# Minibinder mutations at the tryptophan site of a PAS domain

A tryptophan marks this site on a PAS domain-containing protein from Sphingobacteriaceae. It sits on a β-strand between an arginine and a lysine, with hydrophobic residues and more arginines nearby. The binder is a 93-residue miniprotein.

Target: MNKLSLSEPPTRPRGGIRWKPIGDSGSLDVDPRLMILDIDYTAAKLLNCDQRSVRGYNVWDVLCASLPAYHHQVVNAAITNRERRVIRTRLSGTNVPVFLTVVPKSNGCMNIMVSRIS

Starting binder: SPSGEVDLYRKIEQDEPEEGSPRIRITKTIEAPPDRLRAADLRRALSSGPSTARYDVSVEDGRIVVRITAPKDDDAADAAINRVFDETERLAQ

Predicted starting complex, target first:
């Protein structure tokens, strides 16, 4: 019997994973130099930034403006060290509770999702 | 996908914390192709070893739903959320 029978997993390497939000979550993509490549409407609204004008900005400069000081170190470390991580925090201007999810990619880019809690 | 990549979809929700409650509840919803990630495999991975969090893995409306009950302590809750994320990524690779 071939090892590729119906009950066995694929034998060849599987392609990578792209995480995408469900519903009212926002997303932004970051290049290997930590500059914003793209940001969707929801993320821009939550982070209180102009969706079109933030491209090319350092992502930390945008995030630190929106995050309370007590979470600056853990969030900056995750981004700088490319740690896959979910961080529970609040947006400092609005006090809206959010999950920040940092997802490094194999090509050196990084996706960051911002999800409202409840 | 032209790149060979697969899209996995997720959201994370938390019940409003009750004053005085020693535990919090977090729900992670995952949409993934069945040949990429199975609820049973995730349930098995999360059941191994000692844990201060409890994990309930189910399938609801074609989505994998992970309900996390964890101590209200931020470190423990964050560790549980990140464990679910890590195991999901590992199993879907």
């Amino acid at each position: 019997m071939n090892k590729l029978s119906l009950s066995e997993p694929p034998t060849r390497p599987r392609g990578g994973i792209r995480w995408k939000p469900i519903g009212d979550s926002g997303s932004l993509d970051v290049d290997p130099r930590l500059m914003i490549l793209d940001i969707d409407y929801t993320a821009a609204k939550l982070l209180n930034c102009d969706q079109r004008s933030v491209r090319g900005y350092n992502v930390w400069d945008v995030l630190c403006a929106s995050l309370p000081a007590y979470h600056h170190q853990v969030v900056n470390a995750a981004i700088t060290n490319r740690e896959r991580r979910v961080i529970r925090t609040r947006l400092s201007g609005t006090n809206v509770p959010v999950f920040l999810t940092v997802v490094p990619k194999s090509n050196g880019c990084m996706n960051i999702m911002v999800s409202r809690i409840s | 996908s032209p790149s060979g990549e697969v899209d996995l979809y997720r959201k994370i929700e938390q019940d409003e914390p009750e004053e005085g409650s020693p535990r919090i509840r977090i729900t992670k919803t995952i949409e993934a192709p069945p040949d990429r990630l199975r609820a049973a495999d995730l349930r098995r991975a999360l059941s191994s070893g000692p844990s201060t969090a409890r994990y309930d893995v189910s399938v609801e409306d074609g989505r994998i739903v992970v309900r996390i009950t964890a101590p209200k302590d931020d470190d423990a809750a964050d560790a549980a959320i990140n464990r679910v994320f890590d195991e999901t990524e590992r199993l879907a690779q």

All structures here are computed, and every statement about binding is a prediction drawn from a modeled interface, with nothing measured.

In the starting model, the binder's first strand pairs with the target backbone from G16 to I22, passing the tryptophan, W19. The binder's second helix covers W19 and target residues R84, V86 and F99. Each step mutates the template, meaning the best design so far, and is compared with it. Mutated positions always belong to the binder.

## Step 1: E5I+I81L

E5, in the loop before the first strand, rests against target G16 and R18. I81, on the second helix, touches target V86 and F99.

Predicted affinity falls, and the variant cannot be placed reliably on the target. Losing an acid beside R18 or reshaping a hydrophobic contact could each be responsible. The starting design remains the template.

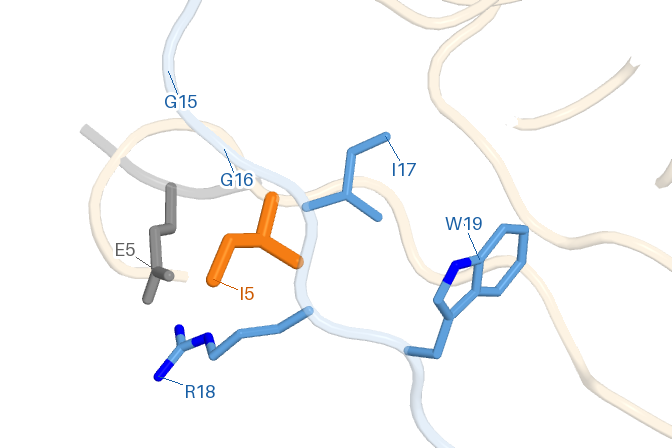
E5I near target G16 and R18, with the variant laid onto the earlier pose, the old side chain in gray, the new one in orange and target residues in blue. Here and below, any dashes link polar atoms that lie close in one sampled model; the text follows the consensus of the predictions, so the two can differ.

## Step 2: E5L

Leucine replaces the glutamate lying against target G16 and R18, with no other mutation.

The fall in predicted affinity is steep, and no dependable binding geometry emerges. A large hydrophobic side chain may be a poor fit for this loop beside an arginine. E5 stays.

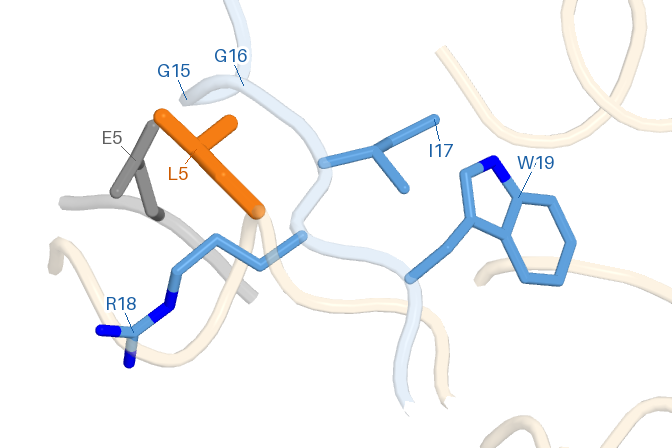
E5L by target G16, I17 and R18, with the variant overlaid on the earlier pose.

## Step 3: R36Q

Binder loop residue R36 lies against target R14, despite their like charges, and hydrogen-bonds to the backbone of target G15.

With glutamine, predicted affinity falls sharply and the binder's placement becomes uncertain. Removing a repulsion is evidently not enough; arginine may offer a useful reach to G15 or support its own loop. The mutation is dropped.

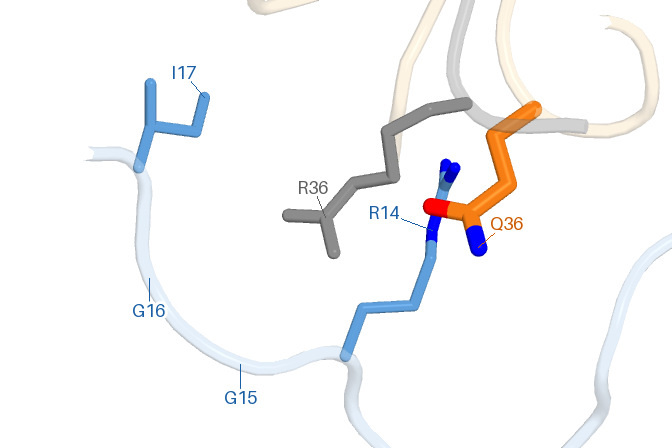
R36Q near target R14 and G15, with the variant set onto the earlier pose.

## Step 4: V6A+I81V+A92V

V6, on the first strand, makes backbone hydrogen bonds with target G16 and R18. I81 contacts target V86 and F99, while A92, late in the second helix, only grazes target R14 and I17.

Predicted affinity falls a long way, leaving no trustworthy model of the complex. Alanine favors strands less than valine, V81 offers less hydrophobic surface, and valine suits helices less than alanine. Any of these could contribute, and none is kept.

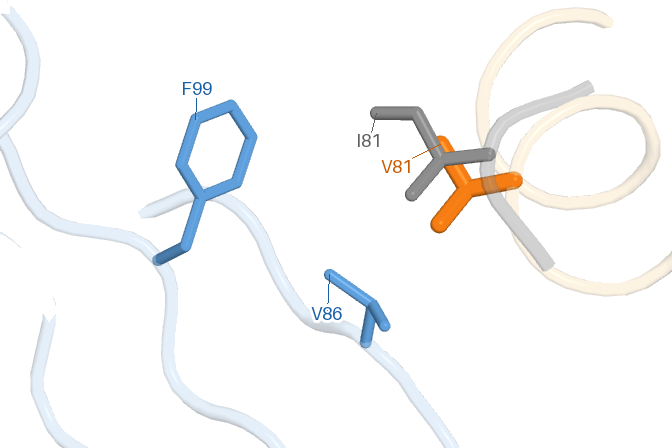
I81V beside target V86 and F99, with the variant superimposed on the earlier pose.

## Step 5: N82T+F85M+A92F

All three positions lie on the second helix. N82 touches target V86 and hydrogen-bonds to its backbone, F85 sits against target R84, V86, T101 and V103, and A92 skims the edge of the site.

A large fall in predicted affinity follows, with the binding mode unresolved. Threonine may be too short for the backbone bond, and methionine lacks the broad face of the ring, though neither effect can be separated from A92F. The template is unchanged.

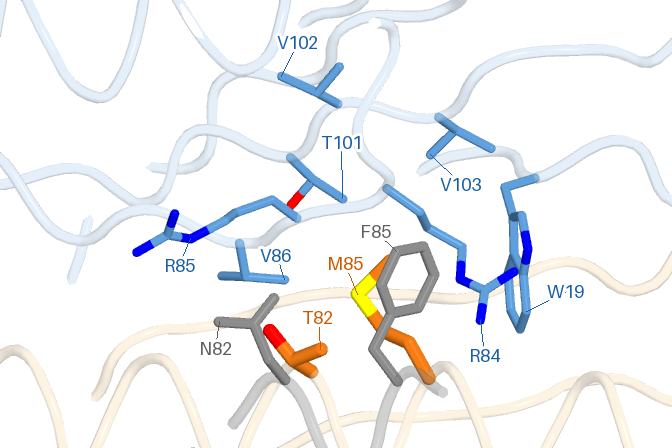
F85M and N82T near target W19, R84 and V86, with the variant laid onto the earlier pose.

## Step 6: E5I+R36E+A92V

E5 contacts target G16 and R18, R36 contacts target R14 and G15, and A92 brushes target R14 and I17.

Predicted affinity falls heavily, and the modeling settles on no reliable arrangement. Glutamate at 36 could in principle attract R14, but any benefit is invisible in this combination. All three mutations are discarded.

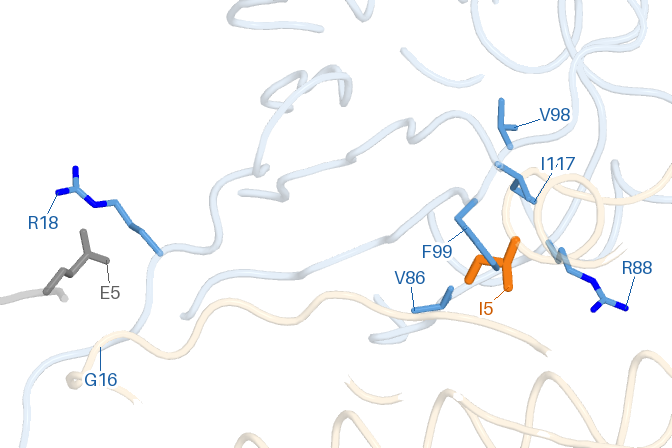
E5I with the variant overlaid on the earlier pose, and target G16, R18, V86 and F99 among the residues drawn.

## Step 7: Y9F

Y9, on the first strand, leans on target K20 and I22. Phenylalanine removes only its hydroxyl.

Predicted affinity falls sharply, and the docking is too uncertain to interpret. The starting contacts, which include no hydrogen bond from that hydroxyl, do not explain the loss. Y9F is set aside.

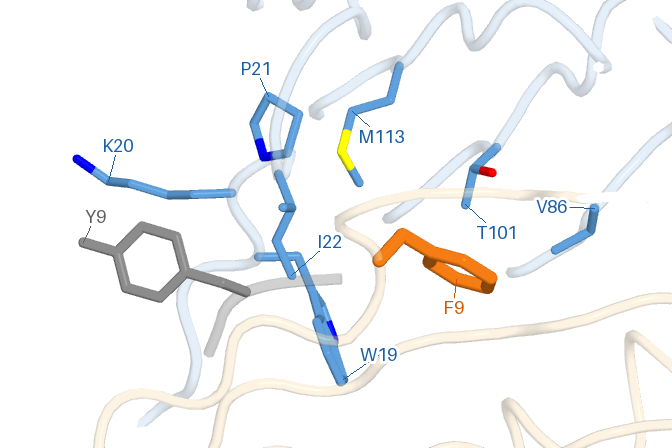
Y9F near target K20, P21 and I22, with the variant placed on the earlier pose.

## Step 8: Y9E+K28L

Y9 lies against target K20 and I22. K28, on the second strand, has no lasting contact with the target.

The pair makes predicted affinity rise. E9 touches the same target residues, and L28 stays out of the interface. Binder E5 gains a hydrogen bond to target S106, N82 gains one to target R84, and E89 reaches target I17. Contacts from binder K11 to target I22 and from I30 to target W19 disappear, as does the bond from R36 to target G15.

Both mutations make the binder more negative, which may suit this basic site, and leucine may also steady the binder's fold. Neither can be credited alone. The variant becomes the template.

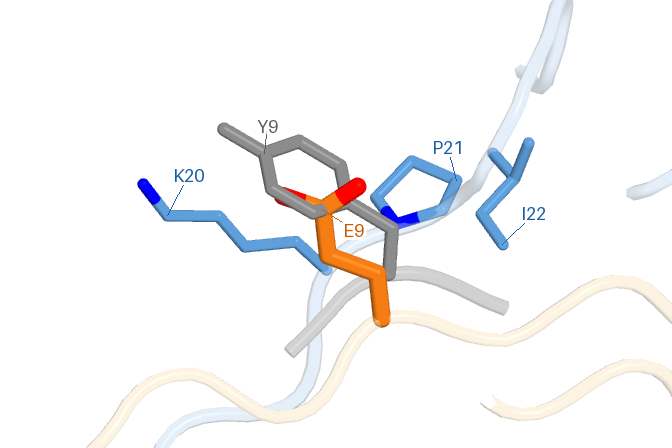
Y9E beside target K20, P21 and I22.

## Step 9: D7W+R36D

D7, on the first strand, forms salt bridges with target R18 and K20. In this template, R36 no longer touches the target consistently.

Predicted affinity falls far below the template's, with no credible docked structure. Tryptophan cannot replace those salt bridges, making it a plausible culprit, but earlier substitutions at 36 also fared badly. Neither mutation is retained.

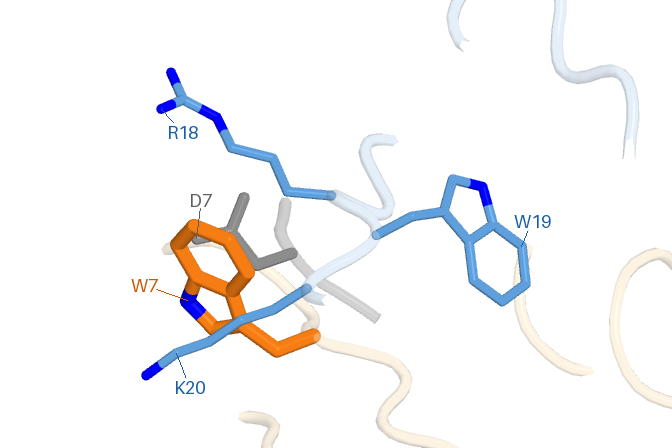
D7W next to target R18, W19 and K20.

## Step 10: R10Q

R10, on the first strand, contacts target W19, T101 and M113 and hydrogen-bonds to T101. Its backbone pairs with target K20 and I22.

This single mutation brings a large rise in predicted affinity. Q10 keeps the backbone pairing and the W19 contact while giving up T101 and M113. A shorter, neutral side chain probably fits better here, since confining a charge against a largely nonpolar surface can cost more than a hydrogen bond repays. R10Q joins the template.

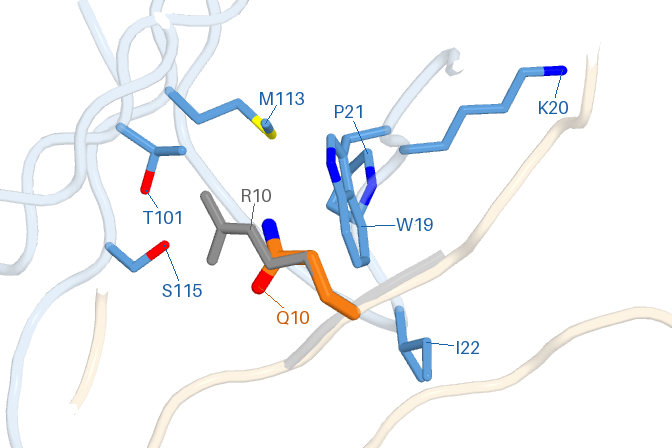
R10Q among target W19, T101 and M113.

## Step 11: S3A+P34R

S3 and P34 occupy binder loops, and neither makes a persistent contact with the target.

Predicted affinity falls steeply. The new residues also stay clear of the target, so contacts offer no explanation. P34R might loosen its loop or add unwelcome positive charge, but it is not tested alone. The template stands.

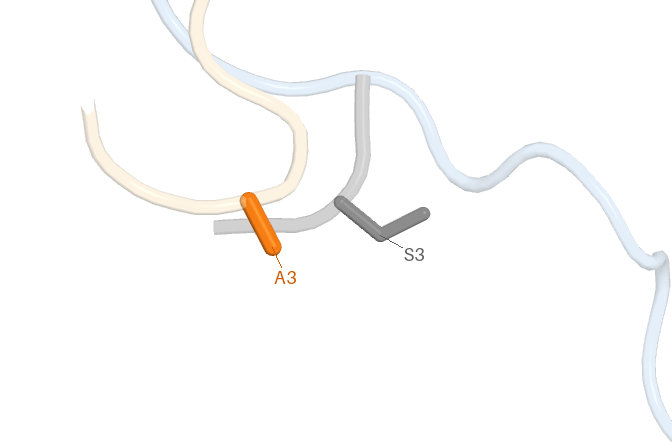
S3A with the old binder laid onto the new pose and no target residue close enough to draw.

## Step 12: E5I

In the current template, E5 touches target G16 and forms a salt bridge with target R18.

Isoleucine causes a large fall in predicted affinity. The binder adopts a different pose, with I5 against target R84. Together with E5L, this suggests that a bulky aliphatic residue here disfavors the original arrangement. E5 is retained.

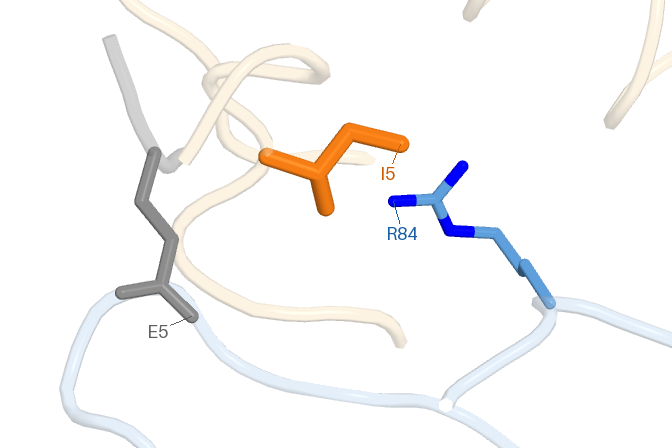
E5I beside target R84, with the old binder superimposed on the new pose.

## Step 13: S3A+E9Y

S3 lies away from the target, and E9 now touches only target I22. The second mutation restores the starting tyrosine.

Predicted affinity is essentially unchanged. A3 makes no regular contact, Y9 touches target K20 and I22, and binder K11 regains I22. Unless the two effects cancel, an acid at 9 is dispensable and S3A is harmless, which points toward P34R in step 11. The template keeps S3 and E9.

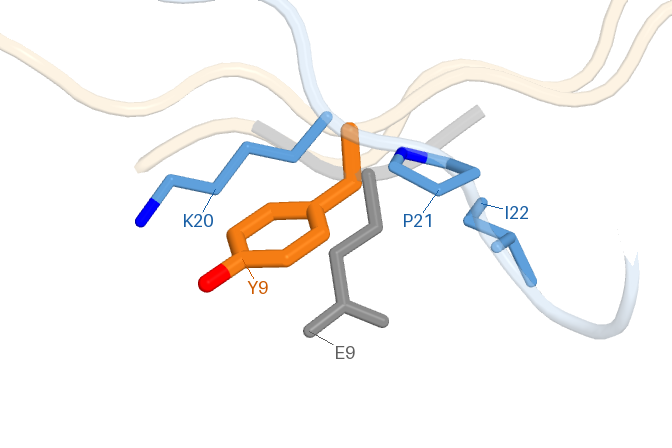
E9Y alongside target K20, P21 and I22.

## Step 14: A92Y

A92, near the end of the second helix, only just reaches target I17.

Predicted affinity falls markedly. Y92 does settle against I17, but binder E5 and D7 lose their salt bridges to target R18, and binder I12 loses target V86. The ring appears to gain a local contact at the price of disturbing the first strand. Alanine stays.

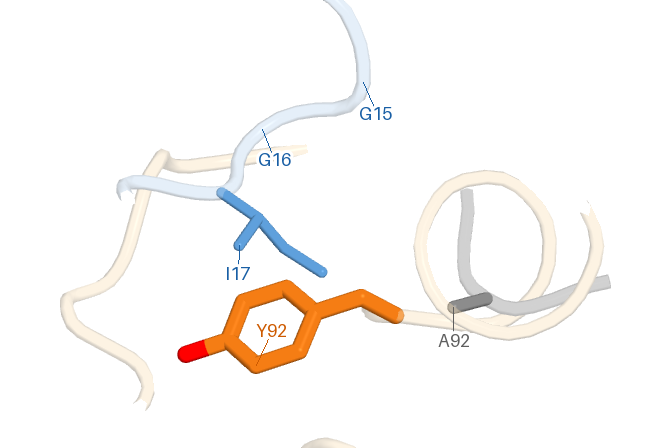
A92Y near target G15, G16 and I17.

## Step 15: E9K+Q10H+R23G

E9 touches target I22. Q10 lies against target W19, with its backbone paired to target K20 and I22. R23 sits in a binder loop without a stable target contact.

Together these give a rise in predicted affinity. K9 contacts K20 and I22, while G23 remains outside the interface. H10 preserves the pairing and the W19 contact, reaches target M113 and adds a hydrogen bond to the K20 backbone. Binder D78 and I81 now touch target R88, though I81 leaves target F99.

Histidine may fill the space by W19 better than glutamine while remaining mostly uncharged, but its share of the gain is not isolated. All three mutations enter the template.

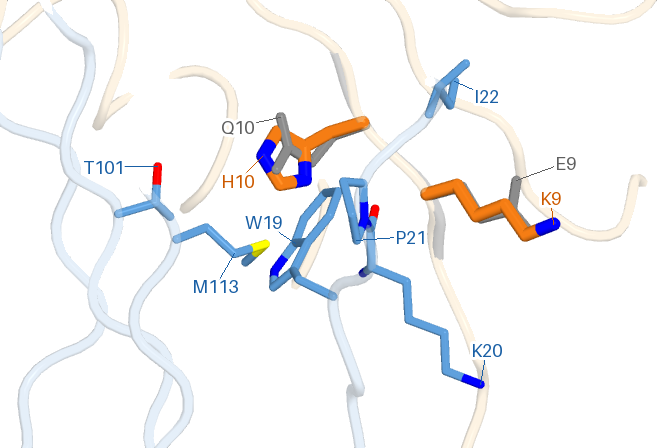
Q10H and E9K with target W19, K20, I22 and M113.

## Step 16: G4P+T29V+D86Q

Loop residue G4 grazes target G15, and T29, on the second strand, grazes target I22. D86, on the second helix, forms a salt bridge with target R84.

Predicted affinity falls by a wide margin. P4 only skims G15 and G16, V29 rests on I22, and Q86 loses touch with the target. Also gone are the bond from binder E5 to target S106 and the contacts from I12 to target V86 and R63 to target I22. The missing salt bridge is a likely factor, although proline may also constrain the loop. None is carried forward.

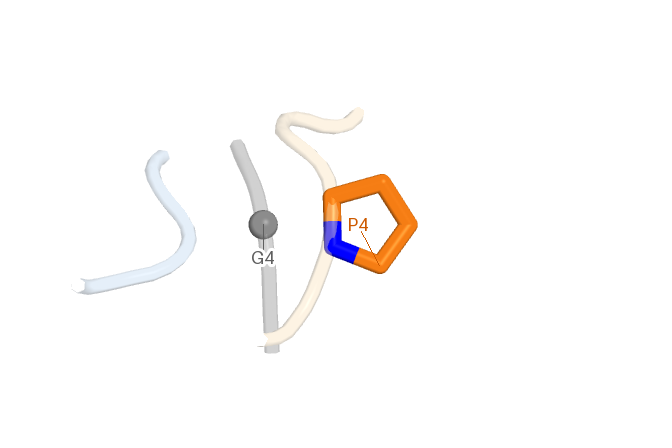
G4P, with no target residue near enough to be shown.

## Step 17: K9I+A92P

K9 lies along target K20 and I22, and A92 lightly touches target I17.

The result is a sharp fall in predicted affinity. I9 keeps both contacts, and P92 just brushes target R14. Binder D7 and H10 pick up contacts with target K20 and P21, respectively, but V6 loses target I17, R63 loses target I22, and E89 no longer lies against target R84. Proline may distort the helix end, though K9I cannot be cleared. The template remains as it is.

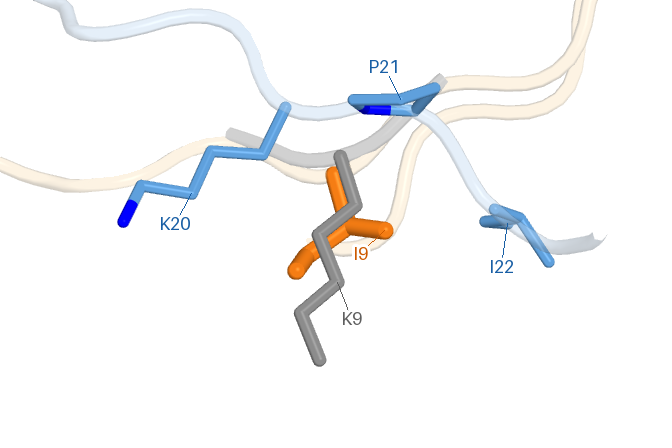
K9I against target K20, P21 and I22.

## Step 18: E13R+E31F

E13, on the first strand, has marginal contact with target F99. E31, on the second, rests on target I22.

Predicted affinity falls. R13 only grazes target F99 and S118, and F31 keeps the I22 contact. Binder E5 engages target S106 more closely and H10 reaches target P21, while K9 loses target K20, I12 loses target V86 and R63 loses target I22. The more positive charge may suit this basic surface poorly. Both glutamates stay.

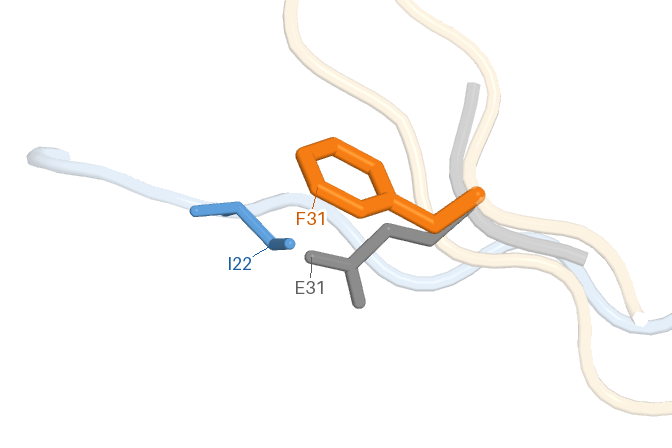
E31F beside target I22.

## Step 19: E5P

E5 contacts target G16 and R18, with a salt bridge to R18 and a hydrogen bond to target S106.

Predicted affinity holds about level. P5 retains only the G16 contact, so the polar interactions are not essential in this template. A compact, rigid proline may hold the loop in a useful shape where leucine and isoleucine could not, although those were tried on earlier templates. E5 is kept.

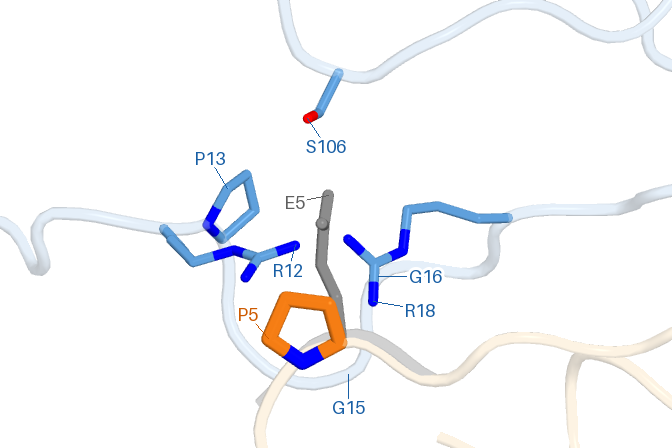
E5P near target G16, R18 and S106.

## Final design

The best design comes from step 15 and carries Y9K+R10H+R23G+K28L relative to the start. Its predicted affinity is far higher, and its interface is modeled with confidence.

Final binder: SPSGEVDLKHKIEQDEPEEGSPGIRITLTIEAPPDRLRAADLRRALSSGPSTARYDVSVEDGRIVVRITAPKDDDAADAAINRVFDETERLAQ

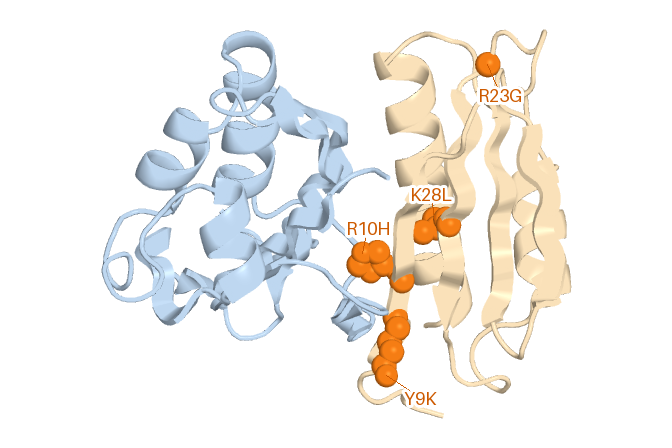
The whole final complex, with the target in pale blue, the binder in pale orange and side chains that differ from the start as orange spheres.

## What this target wants from a binder

The predictions favor a strand that pairs with target G16 to I22 through the backbones of binder positions 6, 8 and 10. Target W19 is surrounded by binder L8, H10, I30, F85, T88 and E89. The clearest lesson is at position 10, where neutral glutamine is strongly preferred to arginine, and histidine serves in the best combination.

The favored model covers target V86 with hydrophobic I12, I81 and F85, and target F99 with I12 and I26, while N82 hydrogen-bonds to the V86 backbone. Acids meet the basic rim: D7 pairs with target R18 and K20, D74 with target R88, and D86 and E89 with target R84. These roles rest mostly on the modeled contacts, since none of these residues is mutated alone.

Position 9 accommodates tyrosine, glutamate or lysine, and position 5 glutamate or proline. The predictions argue against leucine or isoleucine at 5, phenylalanine at 9 and replacing R36, at least in the templates tried. They also favor leaving a small alanine at 92, where tyrosine's added contact comes with losses along the paired strand.